# Refining a nanobody against a DUF2203 protein

The target is a DUF2203 domain-containing protein from the FCB group of bacteria, possibly just one domain of it. The binding site is a largely helical surface, where acidic side chains lie among hydrophobic ones, flanked by loops and strands.

Target sequence: MKYLHEKHFTIEEAKSLVEQIKPLVARMIELKRILDLKGYDIYQHRYFTGSPNGEKNYPPEVEELVGLIEEIENMGVLVKGIEQGLIDFPHIRQNGQEVYLCWMYGESSINYWHTISEGFMGRKPIEEI

Starting nanobody (VHH, 124 residues): QVQLVESGGGLVQAGDSLRLACAASGILFKFFAVGWFRQAPGKEREYIARIGPVGGKTYYADSVKGRYTISRDNAKNTAYLQMNSLKPEDTANYYCAAGKFSALLSSEEYYDYWGQGTQVTVSS

Structure prediction before any mutation:
Amino acid sequence: MKYLHEKHFTIEEAKSLVEQIKPLVARMIELKRILDLKGYDIYQHRYFTGSPNGEKNYPPEVEELVGLIEEIENMGVLVKGIEQGLIDFPHIRQNGQEVYLCWMYGESSINYWHTISEGFMGRKPIEEI
Amino acid sequence: QVQLVESGGGLVQAGDSLRLACAASGILFKFFAVGWFRQAPGKEREYIARIGPVGGKTYYADSVKGRYTISRDNAKNTAYLQMNSLKPEDTANYYCAAGKFSALLSSEEYYDYWGQGTQVTVSS
């Protein structure tokens, strides 16, 4: 098996895409916040108050959020954290290793990377890539 | 509770077709990606196909491209894997899995719910 992903970004391509996706990621975060205020759990597909089974109406923000995440990921990136606006960009290092360039909403640019297995908690400065 | 149940497996001849189904309950099915994995005896589990939420984008591993087609029927809470031109090397236990909208990869960590599997055996 060669690589997990078909599309890979250079650092400059990722930086450019960050600027393009910022408004989409901001909306994604806001939609999650709206659902939280409405007491709706996107992960369990039900209201927090425990109205189980038979809850048939979900807020319209659910469909918008799901569609927005799919739109973002169709650009070849991964949404790793909805609330945090955490985005990973597949990248191939000079040594041939497949890794993720990592950006979280609020960060100025692509300043970190991590191995696929280590994830966000294993973030390293971009200078070490 | 959430259940995924595979069906449609069996014993077939090389060159035959089979259609696997993955019936889901206990989730809002249309908002979940569905992936298919397989595991041959003595091998690691292999990610083979994915269909995104709603009527989303499909992905196929190179080993099955052109022979397998993934689809979904959201009204029936069911995903399908159409397998054509089957080969003996396609013999495996086939699993469906459902994951939240970021399940685009071959990594099993993106899938929250798993079926128990259905055996497909292709004789030469």

All structures and outcomes here are computed, and none is a laboratory measurement. Numbering runs sequentially along each chain and follows no antibody scheme.

The binder starts with F31 against target H45, Y58, V62, E63 and V66, and F101 against target Y43, I69 and I82. Its K30 and R50 form salt bridges with target E63 and E70. Each trial mutates the parent sequence, meaning the best design so far.

## Trial 1

With L to Q at position 28, F to L at 31 and A to S at 103, the binder is predicted to hold the target more avidly.

In CDR1, Q28 trades leucine's contact with target H45 for a hydrogen bond to target Y40 and contact with Y58, so a polar amide seems to suit this spot. The smaller L31 keeps target H45, Y58 and V62 but releases E63 and V66. CDR3's S103 makes no lasting contact, while binder Y59 gains a hydrogen bond to target N74. All three mutations carry forward.

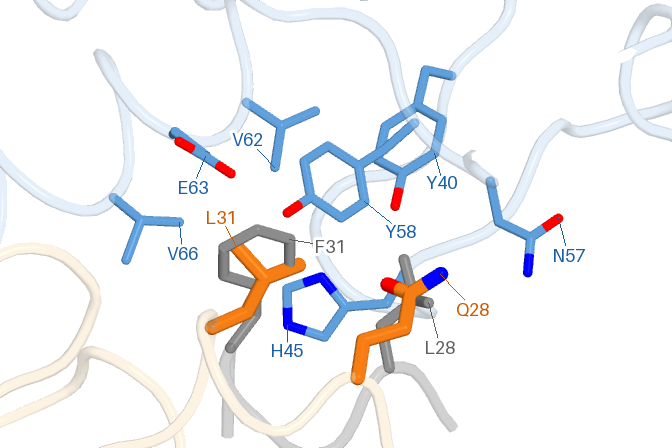
F31L and L28Q near target Y40, H45, Y58 and V62, with old side chains gray, new ones orange and target residues blue. Each close-up shows one of several predicted models, with close polar atoms joined by dashes; the discussion ignores those that don't recur across predictions.

## Trial 2

The variant with F to Y at position 32, K to R at 57, S to K at 102 and Y to H at 110 is predicted to bind more strongly than the parent sequence.

CDR2's K57 only grazes target N74, whereas R57, with its broad guanidinium group, rests against it and hydrogen-bonds to its backbone. This may explain the gain, though no mutation is isolated. Binder Y32 still meets target H45, K102 only skims target E73, and H110 has no stable partner. All four are kept.

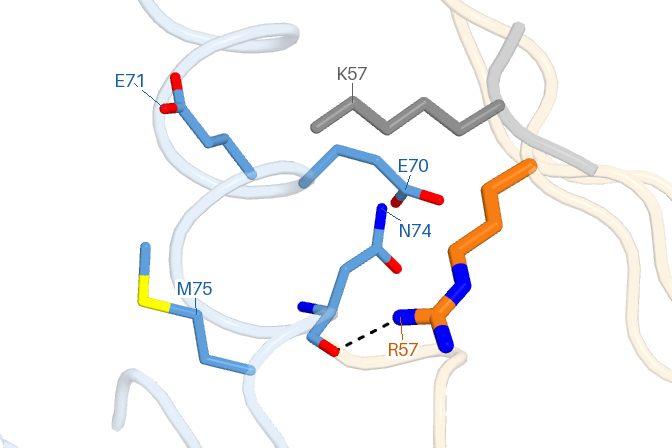
K57R near target E70, E71, N74 and M75.

## Trial 3

If P to L at position 53, F to L at 101 and L to V at 105 go ahead, the parent sequence is expected to remain by far the better binder.

The variant cannot be placed reliably on the target. In the parent sequence, P53 covers target V66 and E70, F101 lies among target I42, H45, V66 and I69, and L105 meets target L4, H5 and L78. Shrinking the two CDR3 side chains plausibly leaves hydrophobic surface poorly filled.

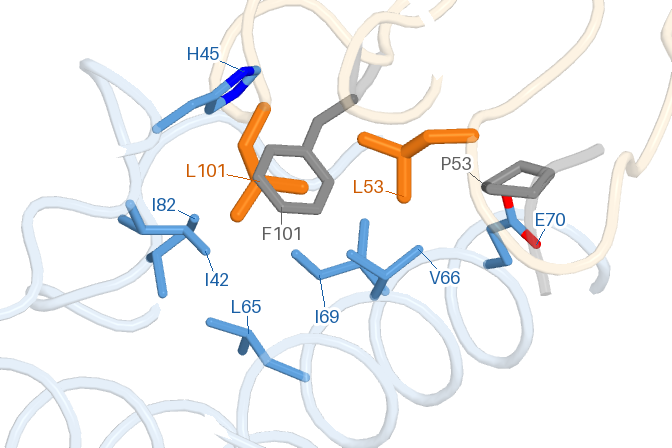
F101L and P53L near target I42, H45, V66, I69 and E70.

## Trial 4

Predicted binding with Y to V at position 32, P to A at 53 and K to P at 100 is weaker than that of the parent sequence.

The pose shifts. Binder V32 loses target H45, and P100 only brushes target H45 and V66, where lysine lay against Y43 and H45. Alanine frees the backbone NH that proline lacks, and A53 makes a backbone hydrogen bond to target E70, but the losses apparently outweigh it.

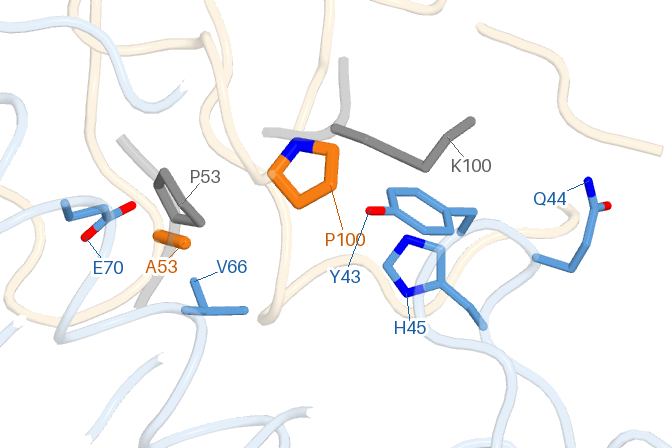
P53A and K100P near target Y43, H45, V66 and E70.

## Trial 5

With L to Y at position 31, F to Y at 101 and L to V at 104, the binder may well grip the target far less avidly.

No dependable pose emerges. Binder L31 and F101 both occupy largely hydrophobic surroundings, sharing target V66, where tyrosine's hydroxyl could be costly to bury. Shortening L104 may also disturb its contact with target E73.

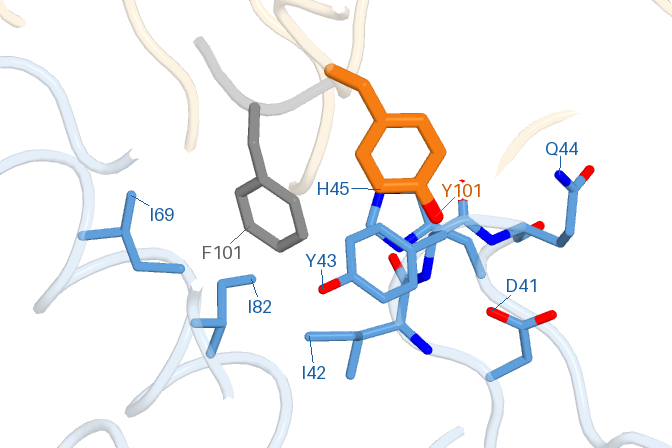
F101Y, with the variant laid onto the earlier pose, near target I42, H45, I69 and I82.

## Trial 6

The variant with Q to N at position 28, K to L at 100 and L to S at 104 is predicted to bind less strongly than the parent sequence.

Its placement is uncertain. Asparagine is one carbon shorter than binder Q28 and may not reach target Y40. The other mutations alter the binder's contacts with target Y43, H45 and E73, so the cause is unresolved.

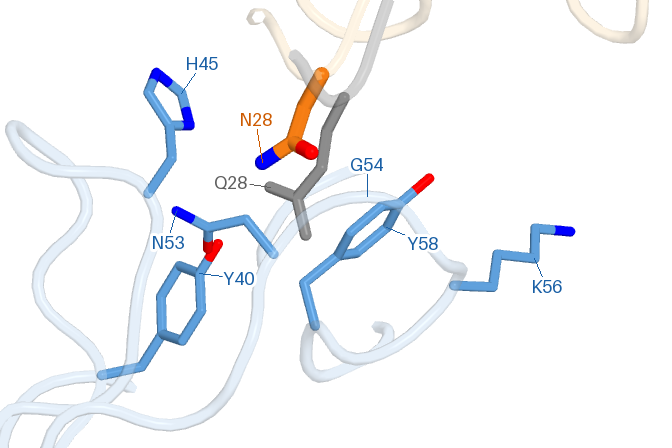
Q28N near target Y40, H45, K56 and Y58.

## Trial 7

If K to T at position 100 and L to E at 104 go ahead, the parent sequence is expected to be roughly matched.

Binder T100 keeps target H45 but loses Y43, and E104 meets target L78 where leucine met E73. The bond from binder Q28 to target Y40 disappears, as does L31's contact with target V66. The contacts do not explain why these losses cost so little. The parent sequence stays.

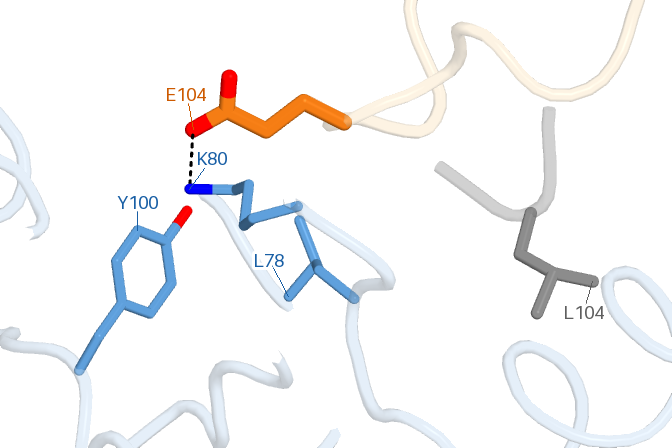
L104E, with the old binder laid onto the new pose, near target L78, K80 and Y100.

## Trial 8

Predicted binding with Q to V at position 28, L to V at 31 and R to H at 57 falls far below that of the parent sequence.

No convincing complex is found. Binder V28 cannot make a side-chain hydrogen bond to target Y40, V31 has less reach toward target Y58 and V62, and H57 may fall short of target N74. Shortening three contact residues together probably removes too much.

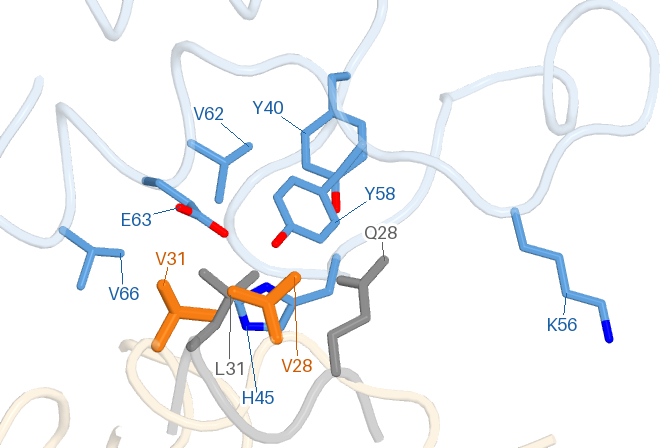
L31V and Q28V near target Y40, H45, Y58 and V62.

## Trial 9

With P to A at position 53, G to S at 55 and L to P at 104, the binder may well hold the target more avidly.

CDR2 closes around target E70. The backbones of binder A53, V54 and S55 all hydrogen-bond to it, as does the new serine hydroxyl, a good match for a carboxylate. Binder P104 meets target L78 instead of E73. The network seems to outweigh lost CDR1 contacts, including Q28's bond to target Y40. Since A53 also appears in trial 4, its value may depend on the accompanying mutations. All three carry forward.

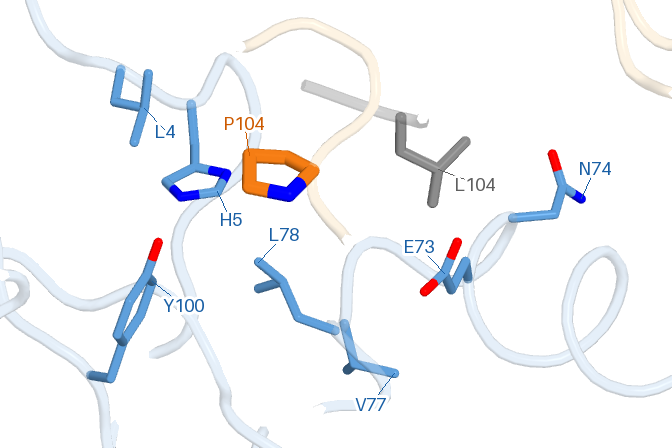
L104P near target E73, N74, V77 and L78.

## Trial 10

The variant with K to L at position 30, A to S at 53 and S to N at 103 is predicted to bind far less strongly than the parent sequence.

Its pose is unreliable. Leucine cannot replace binder K30's salt bridge with target E63 or its hydrogen bond to Y58, a likely cost. The slightly larger S53 and N103 might also crowd target E70 and L78, respectively.

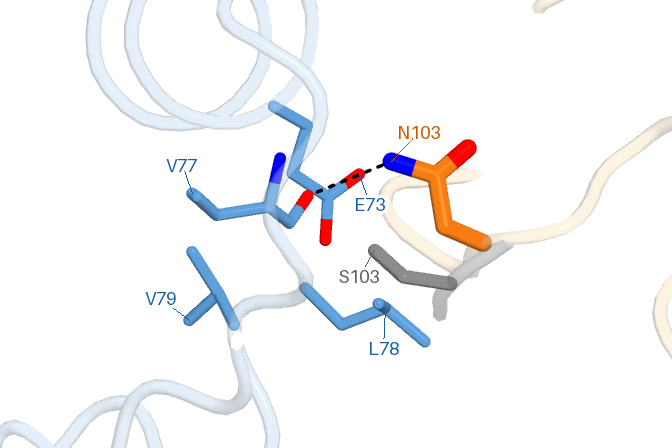
S103N near target E73, V77, L78 and V79.

## Trial 11

If L to I at position 31 and G to R at 52 go ahead, the parent sequence is expected to be outperformed by a wide margin.

Glycine hardly reaches target E70, but R52 lies along it and forms a salt bridge with target E73, bringing positive charge to an acidic patch. The β-branched I31 keeps target Y58, gains E63 and releases H45 and V62. Binder Y32 leaves target H45 to hydrogen-bond with E55, which binder I27 now contacts too. Either mutation could drive the gain, and both are kept.

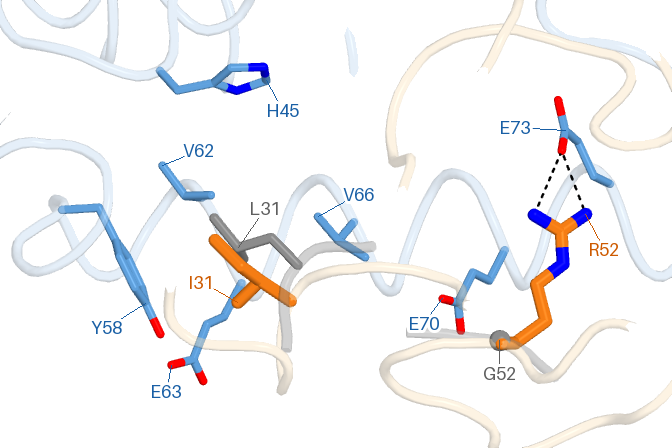
L31I and G52R near target Y58, E63, E70 and E73.

## Trial 12

Predicted binding with Q to N at position 28, A to K at 53 and S to R at 55 is much weaker than that of the parent sequence.

The variant finds no trustworthy pose. Binder Q28 now hydrogen-bonds to the backbone of target K56, which asparagine may miss. Despite their complementary charge, the long K53 and R55 probably disrupt the close fit around target E70.

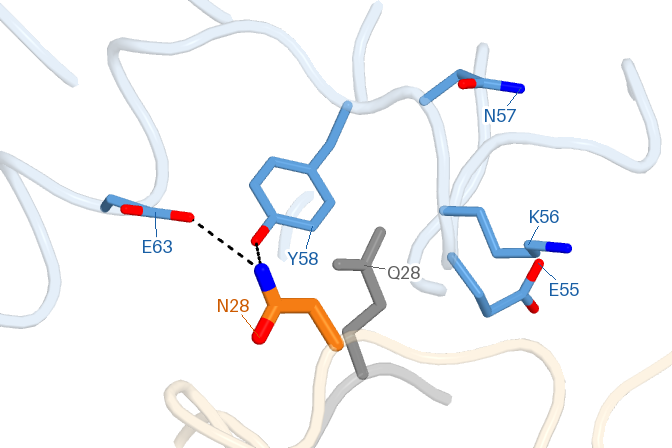
Q28N near target E55, K56, N57 and Y58.

## Trial 13

With I to L at position 31 and S to L at both 106 and 107, the binder may well engage the target less avidly.

Binder L31 adds target V62, L106 meets target L4, and L107 finds no partner. However, binder I27 and Y32 lose target E55, and Q28 loses its bond to target K56. The added hydrophobic contact apparently fails to compensate.

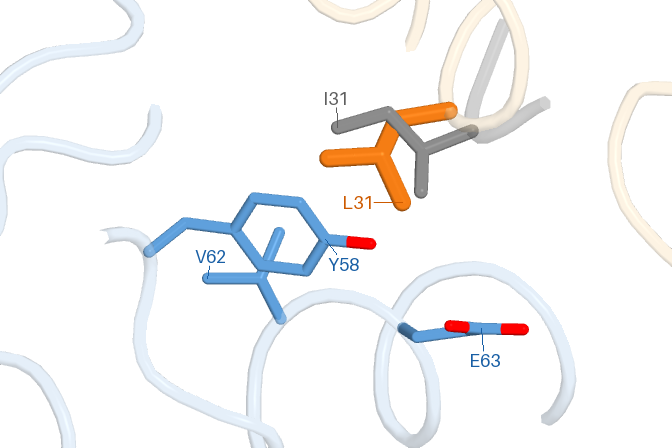
I31L near target Y58, V62 and E63.

## Trial 14

The variant with I to L at position 31 and H to D at 110 is predicted to bind less strongly than the parent sequence.

Neither residue at binder position 110 makes lasting contact. L31 again adds target V62, while binder I27, Y32 and Y113 all lose target E55. The repetition suggests that isoleucine helps position CDR1 against E55, although the mutation is never tested alone.

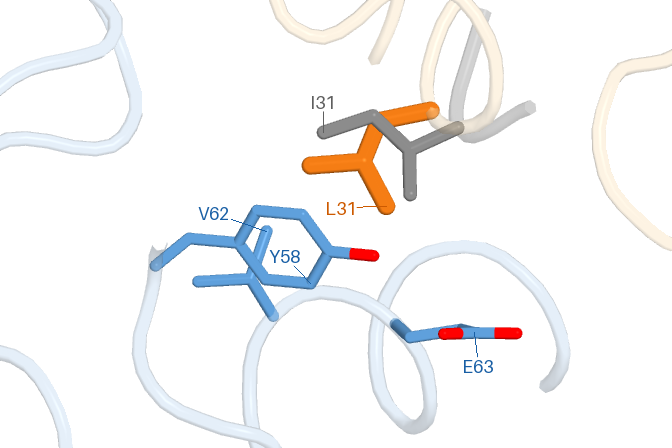
I31L beside target Y58, V62 and E63.

## Trial 15

If K to R at position 30, Y to F at 32, A to V at 53 and Y to M at 59 go ahead, the parent sequence is expected to remain much the better binder.

Binder R30 preserves the salt bridge with target E63, but F32 lacks the hydroxyl for target E55 and settles against H45. Binder V53 and V54 lose their backbone bonds to target E70, and M59 has no partner. Weakening two polar anchors together probably explains the drop.

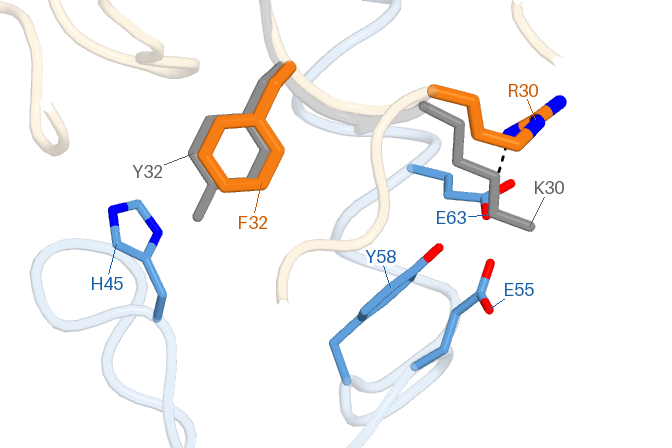
K30R and Y32F near target H45, E55, Y58 and E63.

## Trial 16

Predicted binding with Q to N at position 28, K to F at 100 and S to L at 106 is far poorer than that of the parent sequence.

Binder F100 spreads across target I42, H45, V62 and V66 but gives up lysine's hydrogen bond to H45, while L106 meets target L4. Binder N28 loses target K56, and I27, Y32 and Y113 again lose target E55. Hydrophobic gains seem a poor exchange for these contacts.

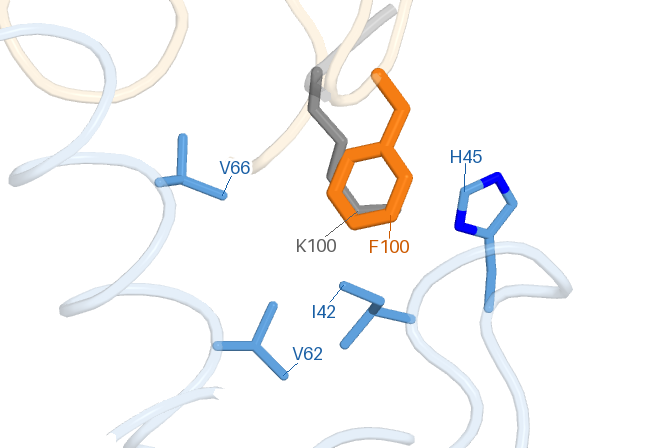
K100F near target I42, H45, V62 and V66.

## The resulting design

The best design comes from trial 11 and combines the mutations of trials 1, 2, 9 and 11. Its interface is modelled with confidence, and it is predicted to bind far better than the starting nanobody.

Final sequence: QVQLVESGGGLVQAGDSLRLACAASGIQFKIYAVGWFRQAPGKEREYIARIRAVSGRTYYADSVKGRYTISRDNAKNTAYLQMNSLKPEDTANYYCAAGKFKSPLSSEEHYDYWGQGTQVTVSS

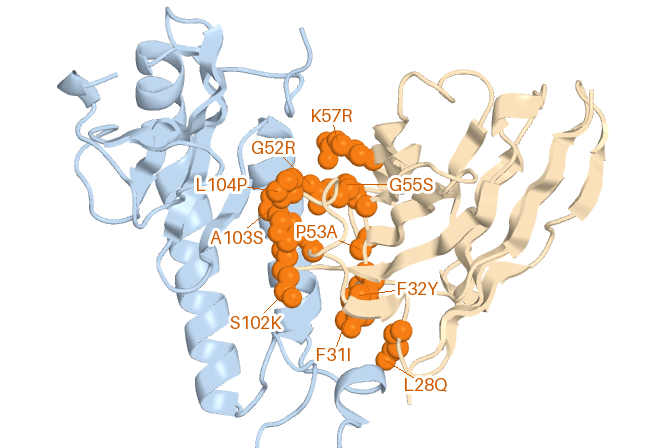
The whole final complex, with the target pale blue, the binder pale orange and side chains that differ from the start as orange spheres.

## What this target wants from a binder

Because mutations come in groups, single-position preferences are inferences. On the acidic helix, the predictions favor small binder residues, A53 and S55, that let CDR2 hydrogen-bond to target E70. Around them, R52 pairs with target E73 and R57 bonds to target N74.

In CDR1, they favor Q28 for target K56 and Y58, a positive charge at position 30 for target E63, and isoleucine at 31. The hydroxyls of binder Y32 and Y113 serve target E55.

In CDR3, they favor F101 against target I42, L65, V66, I69 and I82, with K100 bonding to target H45, S103 bonding to target E73 and P104 resting on target L78.

The predictions disfavor variants that put bulk at binder position 53 or 55, shorten Q28, remove the charge at 30 or replace F101. They also weigh against adding hydrophobic contact at the expense of the hydrogen bonds to target E55.